Side-chain changes in a minibinder against ribonuclease H

A tryptophan on a helix was the most distinctive residue of this site on ribonuclease H, the enzyme that cleaves RNA in RNA-DNA hybrids. From there the site ran past several aspartates to a loop bearing a histidine.

Target sequence: MKKIQLFTDGSCLGNPGPGGYGAVMIYNEHCKELSEGFLLTTNNRMEMLACIKALQSLTEPCEVELTTDSQYVRQGITLWIHNWKKRGWKTAAKAPVKNVDLWKALDAAQEKHKVAWHWVKGHSGHPENERCDDLARRAAENNPTQEDIGYEG

Starting binder, 70 residues in three helices: QLSEDEQVEAVEVFDNARAEARRLRRRRRRRGGPSSRAQEIRDILEVLEEFFPGRSPAMQRALRELVRQQ

A model of the two together, with the target as the first chain:
Amino acid sequence: MKKIQLFTDGSCLGNPGPGGYGAVMIYNEHCKELSEGFLLTTNNRMEMLACIKALQSLTEPCEVELTTDSQYVRQGITLWIHNWKKRGWKTAAKAPVKNVDLWKALDAAQEKHKVAWHWVKGHSGHPENERCDDLARRAAENNPTQEDIGYEG
Amino acid sequence: QLSEDEQVEAVEVFDNARAEARRLRRRRRRRGGPSSRAQEIRDILEVLEEFFPGRSPAMQRALRELVRQQ
Repeated sequence: MKKIQLFTDGSCLGNPGPGGYGAVMIYNEHCKELSEGFLLTTNNRMEMLACIKALQSLTEPCEVELTTDSQYVRQGITLWIHNWKKRGWKTAAKAPVKNVDLWKALDAAQEKHKVAWHWVKGHSGHPENERCDDLARRAAENNPTQEDIGYEG
Repeated sequence: QLSEDEQVEAVEVFDNARAEARRLRRRRRRRGGPSSRAQEIRDILEVLEEFFPGRSPAMQRALRELVRQQ
């Protein structure tokens, strides 16, 4: 299996508001960047979507080292999602899981690969994280028109 | 003290506040001044102050702990 490094970040102006994500994918000497902007979304949705889109862009099963600074993504994937799946995507209080559309998509995307999640503190000085931040911020600031279909306000 | 659902909420509020603090910090960087961990913590707390009134003491403690782990 190919060994891939993924770096991701999300951004949102006003939150909710215009947002975007950035991702950097590294395989050996090759580097690929992804970015999209959305008219109305949230920061946490952009953080999740960055991971989803980066993983979905892989055309074959890979060993993936995925770096994010989102505690929301980290806690969801490593802790909360197991119980949500057991409960049919309901919270412990039996309410609908917030952002469930993206949680389902992220779970499906990661299952296709062997993913190791790496948590970093924000602004840790890593160039790839800074590039993802720049991509996400620019996507949010450049008057995006794409709808985040699953965002329900 | 927090339920599982409240722990999810605390993390969501913290991550959104951190994102807002970063947005405000990026605007200020054009005026100069270095960014530090201590400054980032102060910026996050400033955003969070609008959420503390009306929140339970347990929720406030959870949010402060998340900031401390930053």

All structures and effects on binding described here were predicted by a computer model, and none was measured at the bench.

The first mutant carried E12->W, D15->S and R26->A in helix 1. Binder E12 and R26 had formed salt bridges with target K98 and D133, while D15 hydrogen-bonded to target S70 and the backbone of Q71 and Y72. The predicted effect was strongly negative. No reliable pose emerged, perhaps because so many polar links were disturbed together.

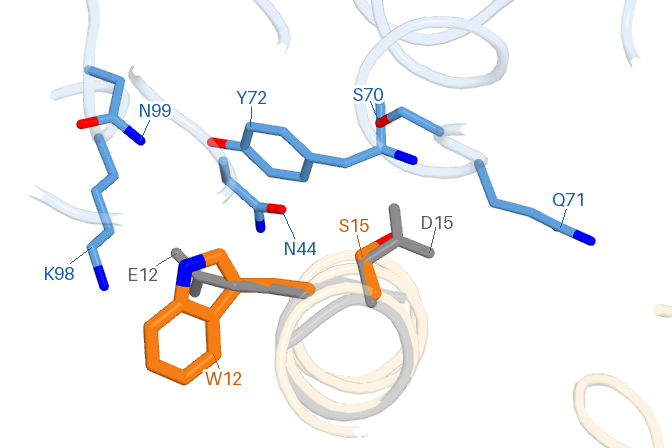
E12->W and D15->S are overlaid on the starting pose, with old side chains gray, new ones orange and target residues, including Y72 and K98, blue. Each close-up shows one of several predicted models, with close polar atoms joined by dashes; a bond that most other predictions lack is treated as absent in the text.

D5->E, D15->E and R23->I lengthened the same aspartate and altered residues resting on target T91 (D5) and L13 (R23). This mutant was predicted to impair binding severely and could not be placed with confidence. Glutamate keeps the charge, but at position 15 it may have overreached the backbone.

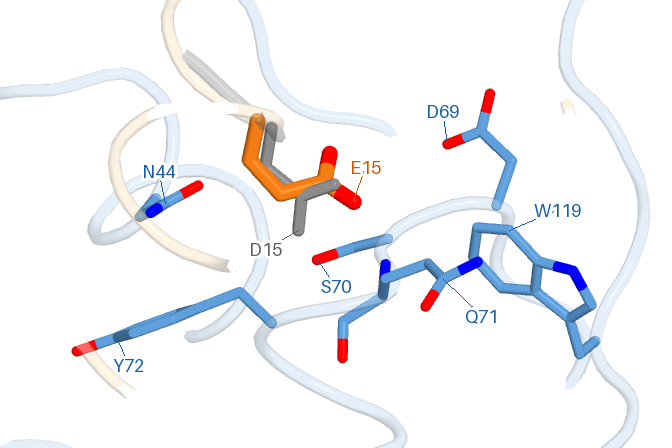
D15->E is overlaid on the starting pose near target S70, Q71 and Y72.

F14->Y and N16->Y, with E40->D in helix 2, replaced residues touching target Q71, N15 and H123, respectively. A large negative effect was predicted. The binder adopted another pose, with Y16 against target L79 and W80 and neither Y14 nor D40 in lasting contact. The new ring at 16 may have favored that greasier surface.

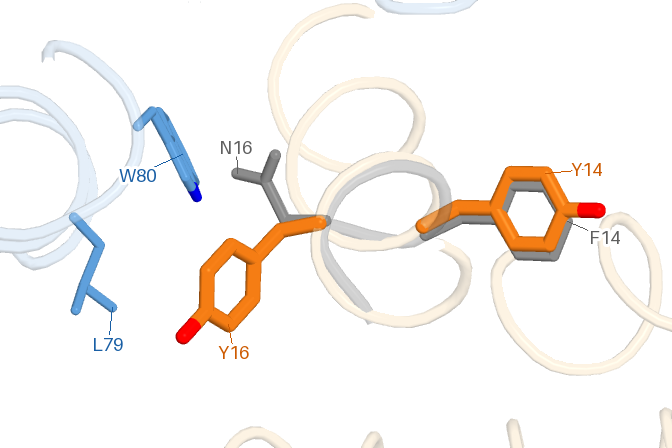
N16->Y and F14->Y appear with target L79 and W80, the old binder overlaid on the new pose.

N16->L, R22->L and Q69->L removed a hydrogen bond to target N15, a salt bridge to target D69 and a glancing contact between helix 3 and target K121. The leucines were predicted to impair binding greatly. The pose became uncertain, plausibly because leucine can replace neither polar bond.

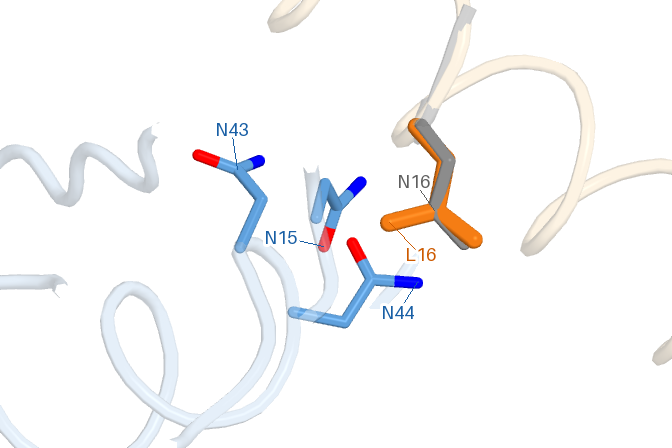
N16->L is overlaid on the starting pose beside target N15, N43 and N44.

Next came V8->E, V11->A and E20->F. Both valines had leaned on target W80, V11 also on target Q71, Y72 and Q75, while E20 had no regular partner. The predicted effect was sharply negative, with no dependable pose. A charge beside the tryptophan was a plausible cause, though it was not isolated.

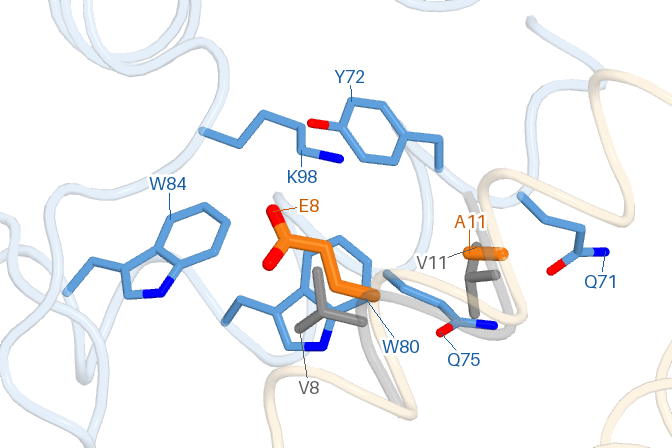
V11->A and V8->E are shown with target Y72, W80 and W84.

V8->A, D15->A and N16->W changed the residues meeting target W80, the S70 to Y72 stretch and N15. Together they were predicted to impair binding heavily. No pose was trustworthy, and lost packing and lost hydrogen bonds could both have contributed.

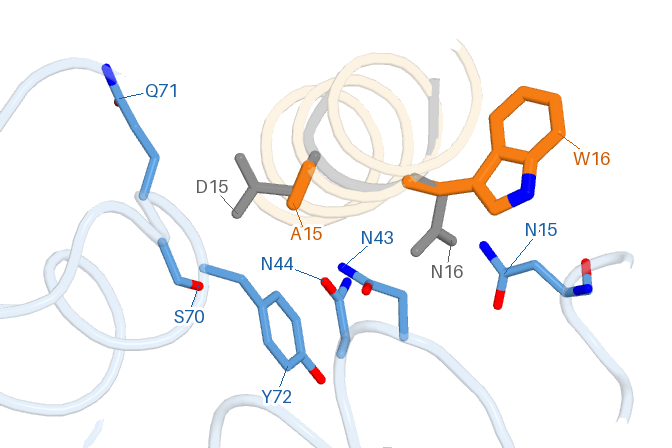
D15->A and N16->W are overlaid on the starting pose near target N15, S70 and Q71.

E4->M, D5->K and D15->N removed acids that had contacted target R87, T91 and the Q71 and Y72 backbone, respectively. The predicted effect was very negative, and the binder found no clear placement. Asparagine is about aspartate's size, so the charge at 15 may matter, but the accompanying changes left that open.

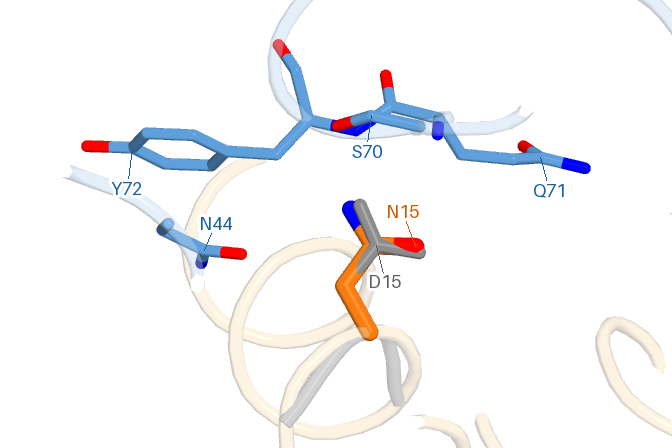
D15->N is overlaid on the starting pose by target S70, Q71 and Y72.

Another mutant of the starting design combined E4->L, R22->K and I41->R. E4 had paired with target R87 and R22 with target D69, while I41 in helix 2 had no stable contact. It was predicted to improve binding and became the running best. L4 settled against target W80 and N83, V8 gained target W84, and K22 bridged to target D9 and D133, while R41 found no partner. Fuller nonpolar cover of the tryptophans or a better-placed positive charge could explain the gain.

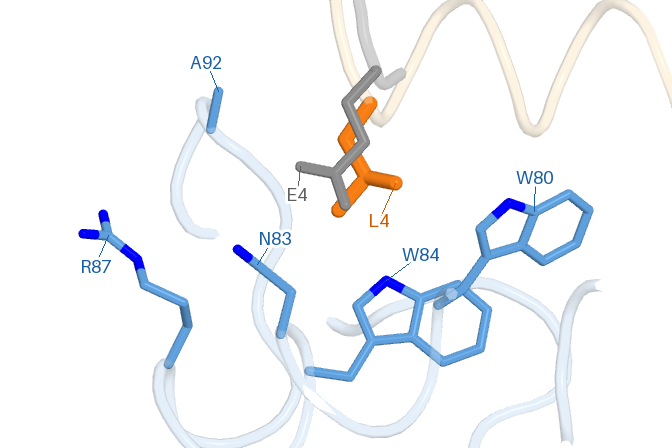
E4->L is shown among target W80, N83 and R87.

On that background, V11->A, V13->I and G33->E trimmed the valine touching target Q71, Y72 and W80 and altered two positions outside the interface. Predicted binding was about the same, and the changes were not kept. A11 retained the valine's partners and binder Q7 gained a hydrogen bond to target W80, suggesting that a small nonpolar group sufficed at 11.

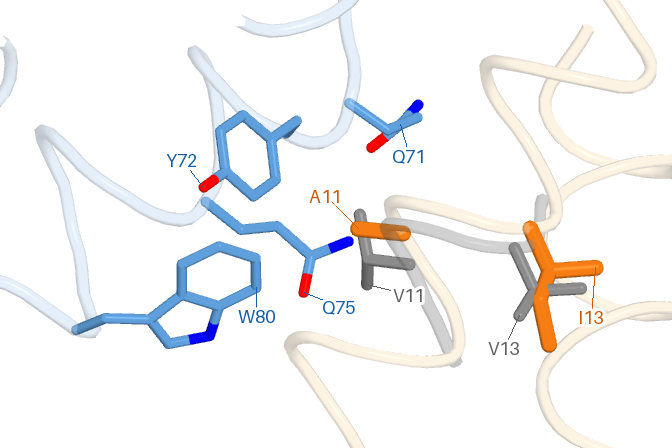
V11->A and V13->I appear with target Q71, Y72 and W80.

Of the residues altered by L24->I, R30->A and S35->Y, only loop residue S35 had engaged the target, through a backbone hydrogen bond with H123. The predicted effect was neutral, so the running best stood. Y35 and binder R25 lay against target H123, possibly trading that bond for packing.

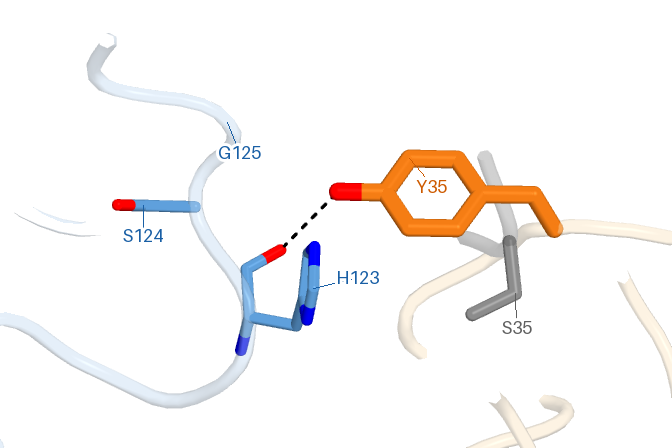
S35->Y is shown beside target H123, S124 and G125.

F14->H, R30->A and E40->W followed. F14 had rested on target Q71, R30 had been free, and E40 had touched target G122 and bonded to the H123 backbone. The predicted effect was positive, and all three entered the running best. W40 lay against target H123, binder R25 gained a hydrogen bond to that histidine, and R37 gained one to the target G122 backbone. H14 made no lasting contact, and D15 lost its bond to target S70. A closer fit around the histidine loop may have outweighed those losses.

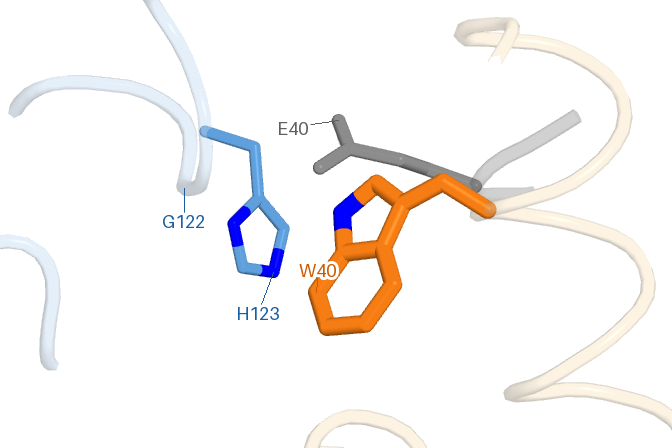
E40->W is shown with target G122 and H123.

V11->T, N16->Q and R25->K were conservative changes to residues facing target Y72 and W80 (V11), N15 (N16) and H123 (R25). They were predicted to impair binding greatly. T11 and K25 kept their partners, but Q16 only grazed target N15. That lost hydrogen bond, or a hydroxyl in the aromatic patch, may have been responsible.

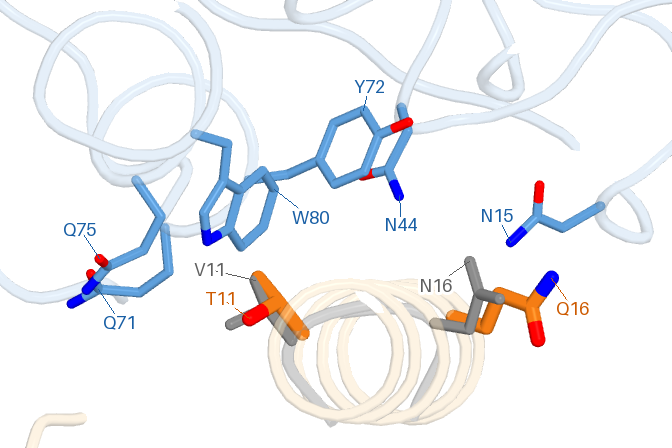
V11->T and N16->Q appear with target N15, Y72 and W80.

D5->H, V8->Y and L66->N replaced residues contacting target T91 and A92, target W80 and W84, and, from helix 3, target Q71. The predicted effect was strongly negative. Y8 kept both tryptophans and hydrogen-bonded to W84, but H5 and N66 disengaged and L4 lost target W80 and N83. The bulky ring may have pushed the start of helix 1 away.

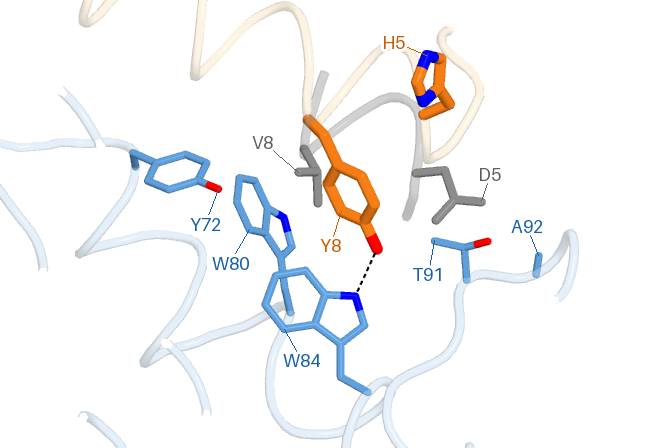
V8->Y and D5->H are shown near target W80, W84 and T91.

E9->R, R25->A and E46->A changed two uninvolved glutamates and the arginine bonded to target H123. Predicted binding hardly moved, and the mutant was set aside. A25 only brushed the histidine, R9 sat near the like-charged target K98, and D15 regained target S70. The arginine's bond therefore seemed dispensable.

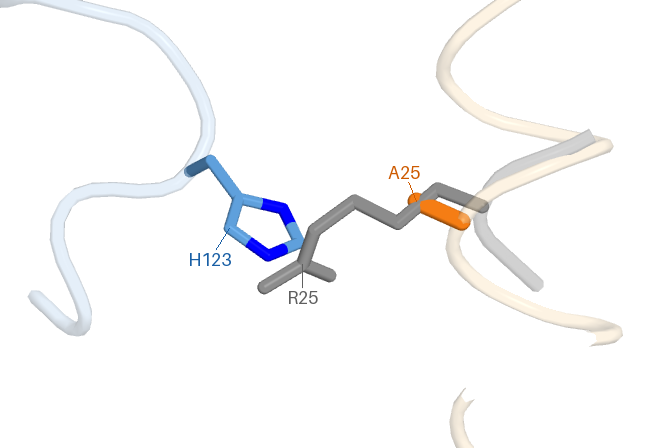
R25->A is shown beside target H123.

P34->G and S36->T in the binder's loop, with E49->R in helix 2, involved no residue in steady contact with the target. The predicted effect was negligible, and none was kept. The replacements also stayed clear of the target, which probably explained the result.

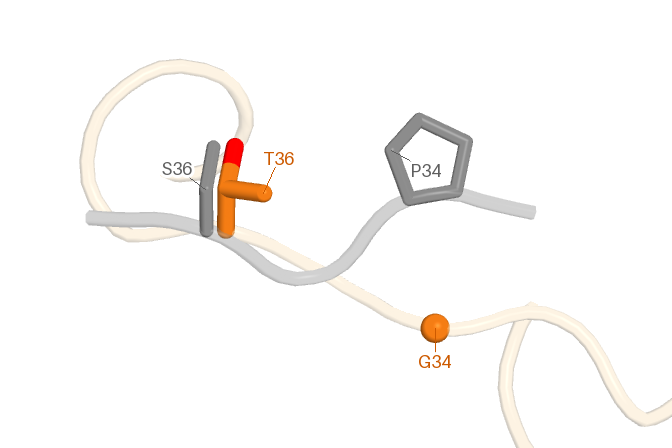
S36->T and P34->G are shown with no target residue near enough to draw.

L4->N, R23->N and Q70->M altered the leucine on target W80 and N83, an arginine bonded to the target C12 backbone, and a terminal residue skimming target W119, K121 and G122. This mutant was predicted to impair binding severely. Neither asparagine held a contact, and M70 only grazed target K121. Asparagine was probably too polar at 4, too short at 23, or both.

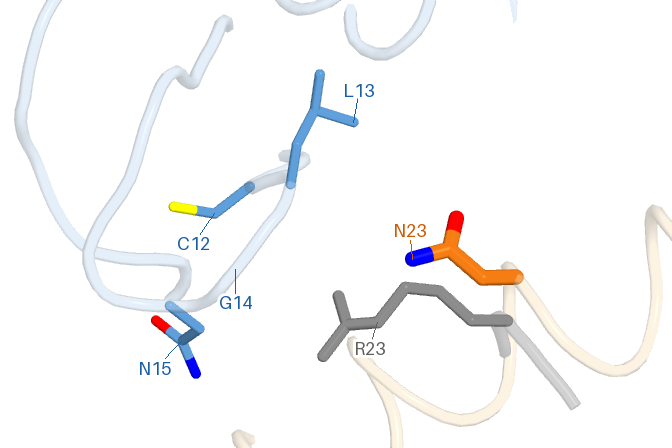
R23->N appears with target C12, L13, G14 and N15.

V11->T, D15->L and R41->W changed the valine in the aromatic patch, the aspartate bonded to the target Q71 and Y72 backbone, and an arginine by then close to target K121. The predicted effect was large and negative, with no credible pose. Leucine cannot accept hydrogen bonds, a likely cause, although T11 may have shared the blame.

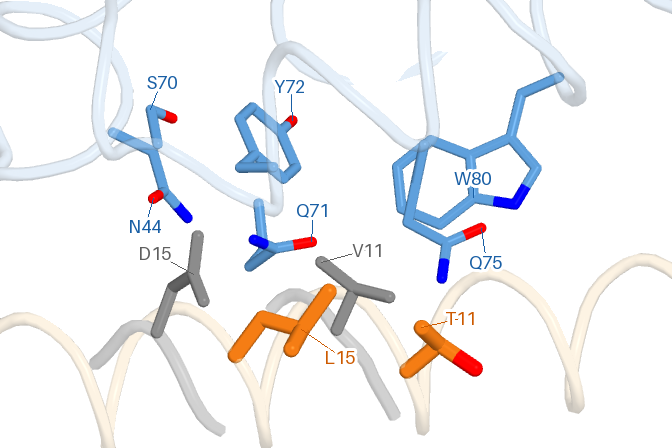
V11->T and D15->L are overlaid on the running best's pose near target Q71, Y72 and W80.

The best design overall carried E4->L, F14->H, R22->K, R30->A, E40->W and I41->R. It was predicted to bind far better than the start, with a confidently modelled interface.

Final sequence: QLSLDEQVEAVEVHDNARAEAKRLRRRRRARGGPSSRAQWRRDILEVLEEFFPGRSPAMQRALRELVRQQ

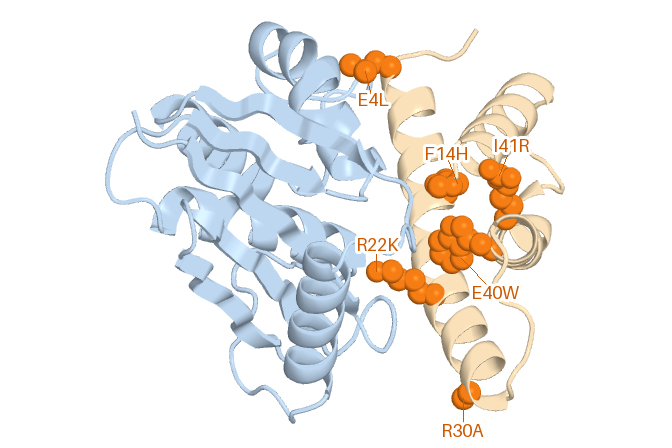
The final complex is shown with the target pale blue, the binder pale orange and the changed side chains as orange spheres.

The predictions favored an interface carried by helix 1, though changes always came in groups and each position's preference remained an inference. Around target W80 they favored modest nonpolar side chains: leucine at binder position 4, valine at 8, and valine or alanine at 11. In the middle they favored aspartate at 15 for the target Q71 and Y72 backbone and asparagine at 16 for target N15, and every mutant altering either was predicted to bind far worse. Farther along, binder R18, K22 and R26 matched the acidic target D69, D9 and D133, R23 reached the target C12 backbone, and W40 offered a ring to target H123. The predictions argued against asparagine at 4, charge or bulk at 8, threonine at 11, and even conservative swaps at 15 and 16, while changes away from the interface offered little.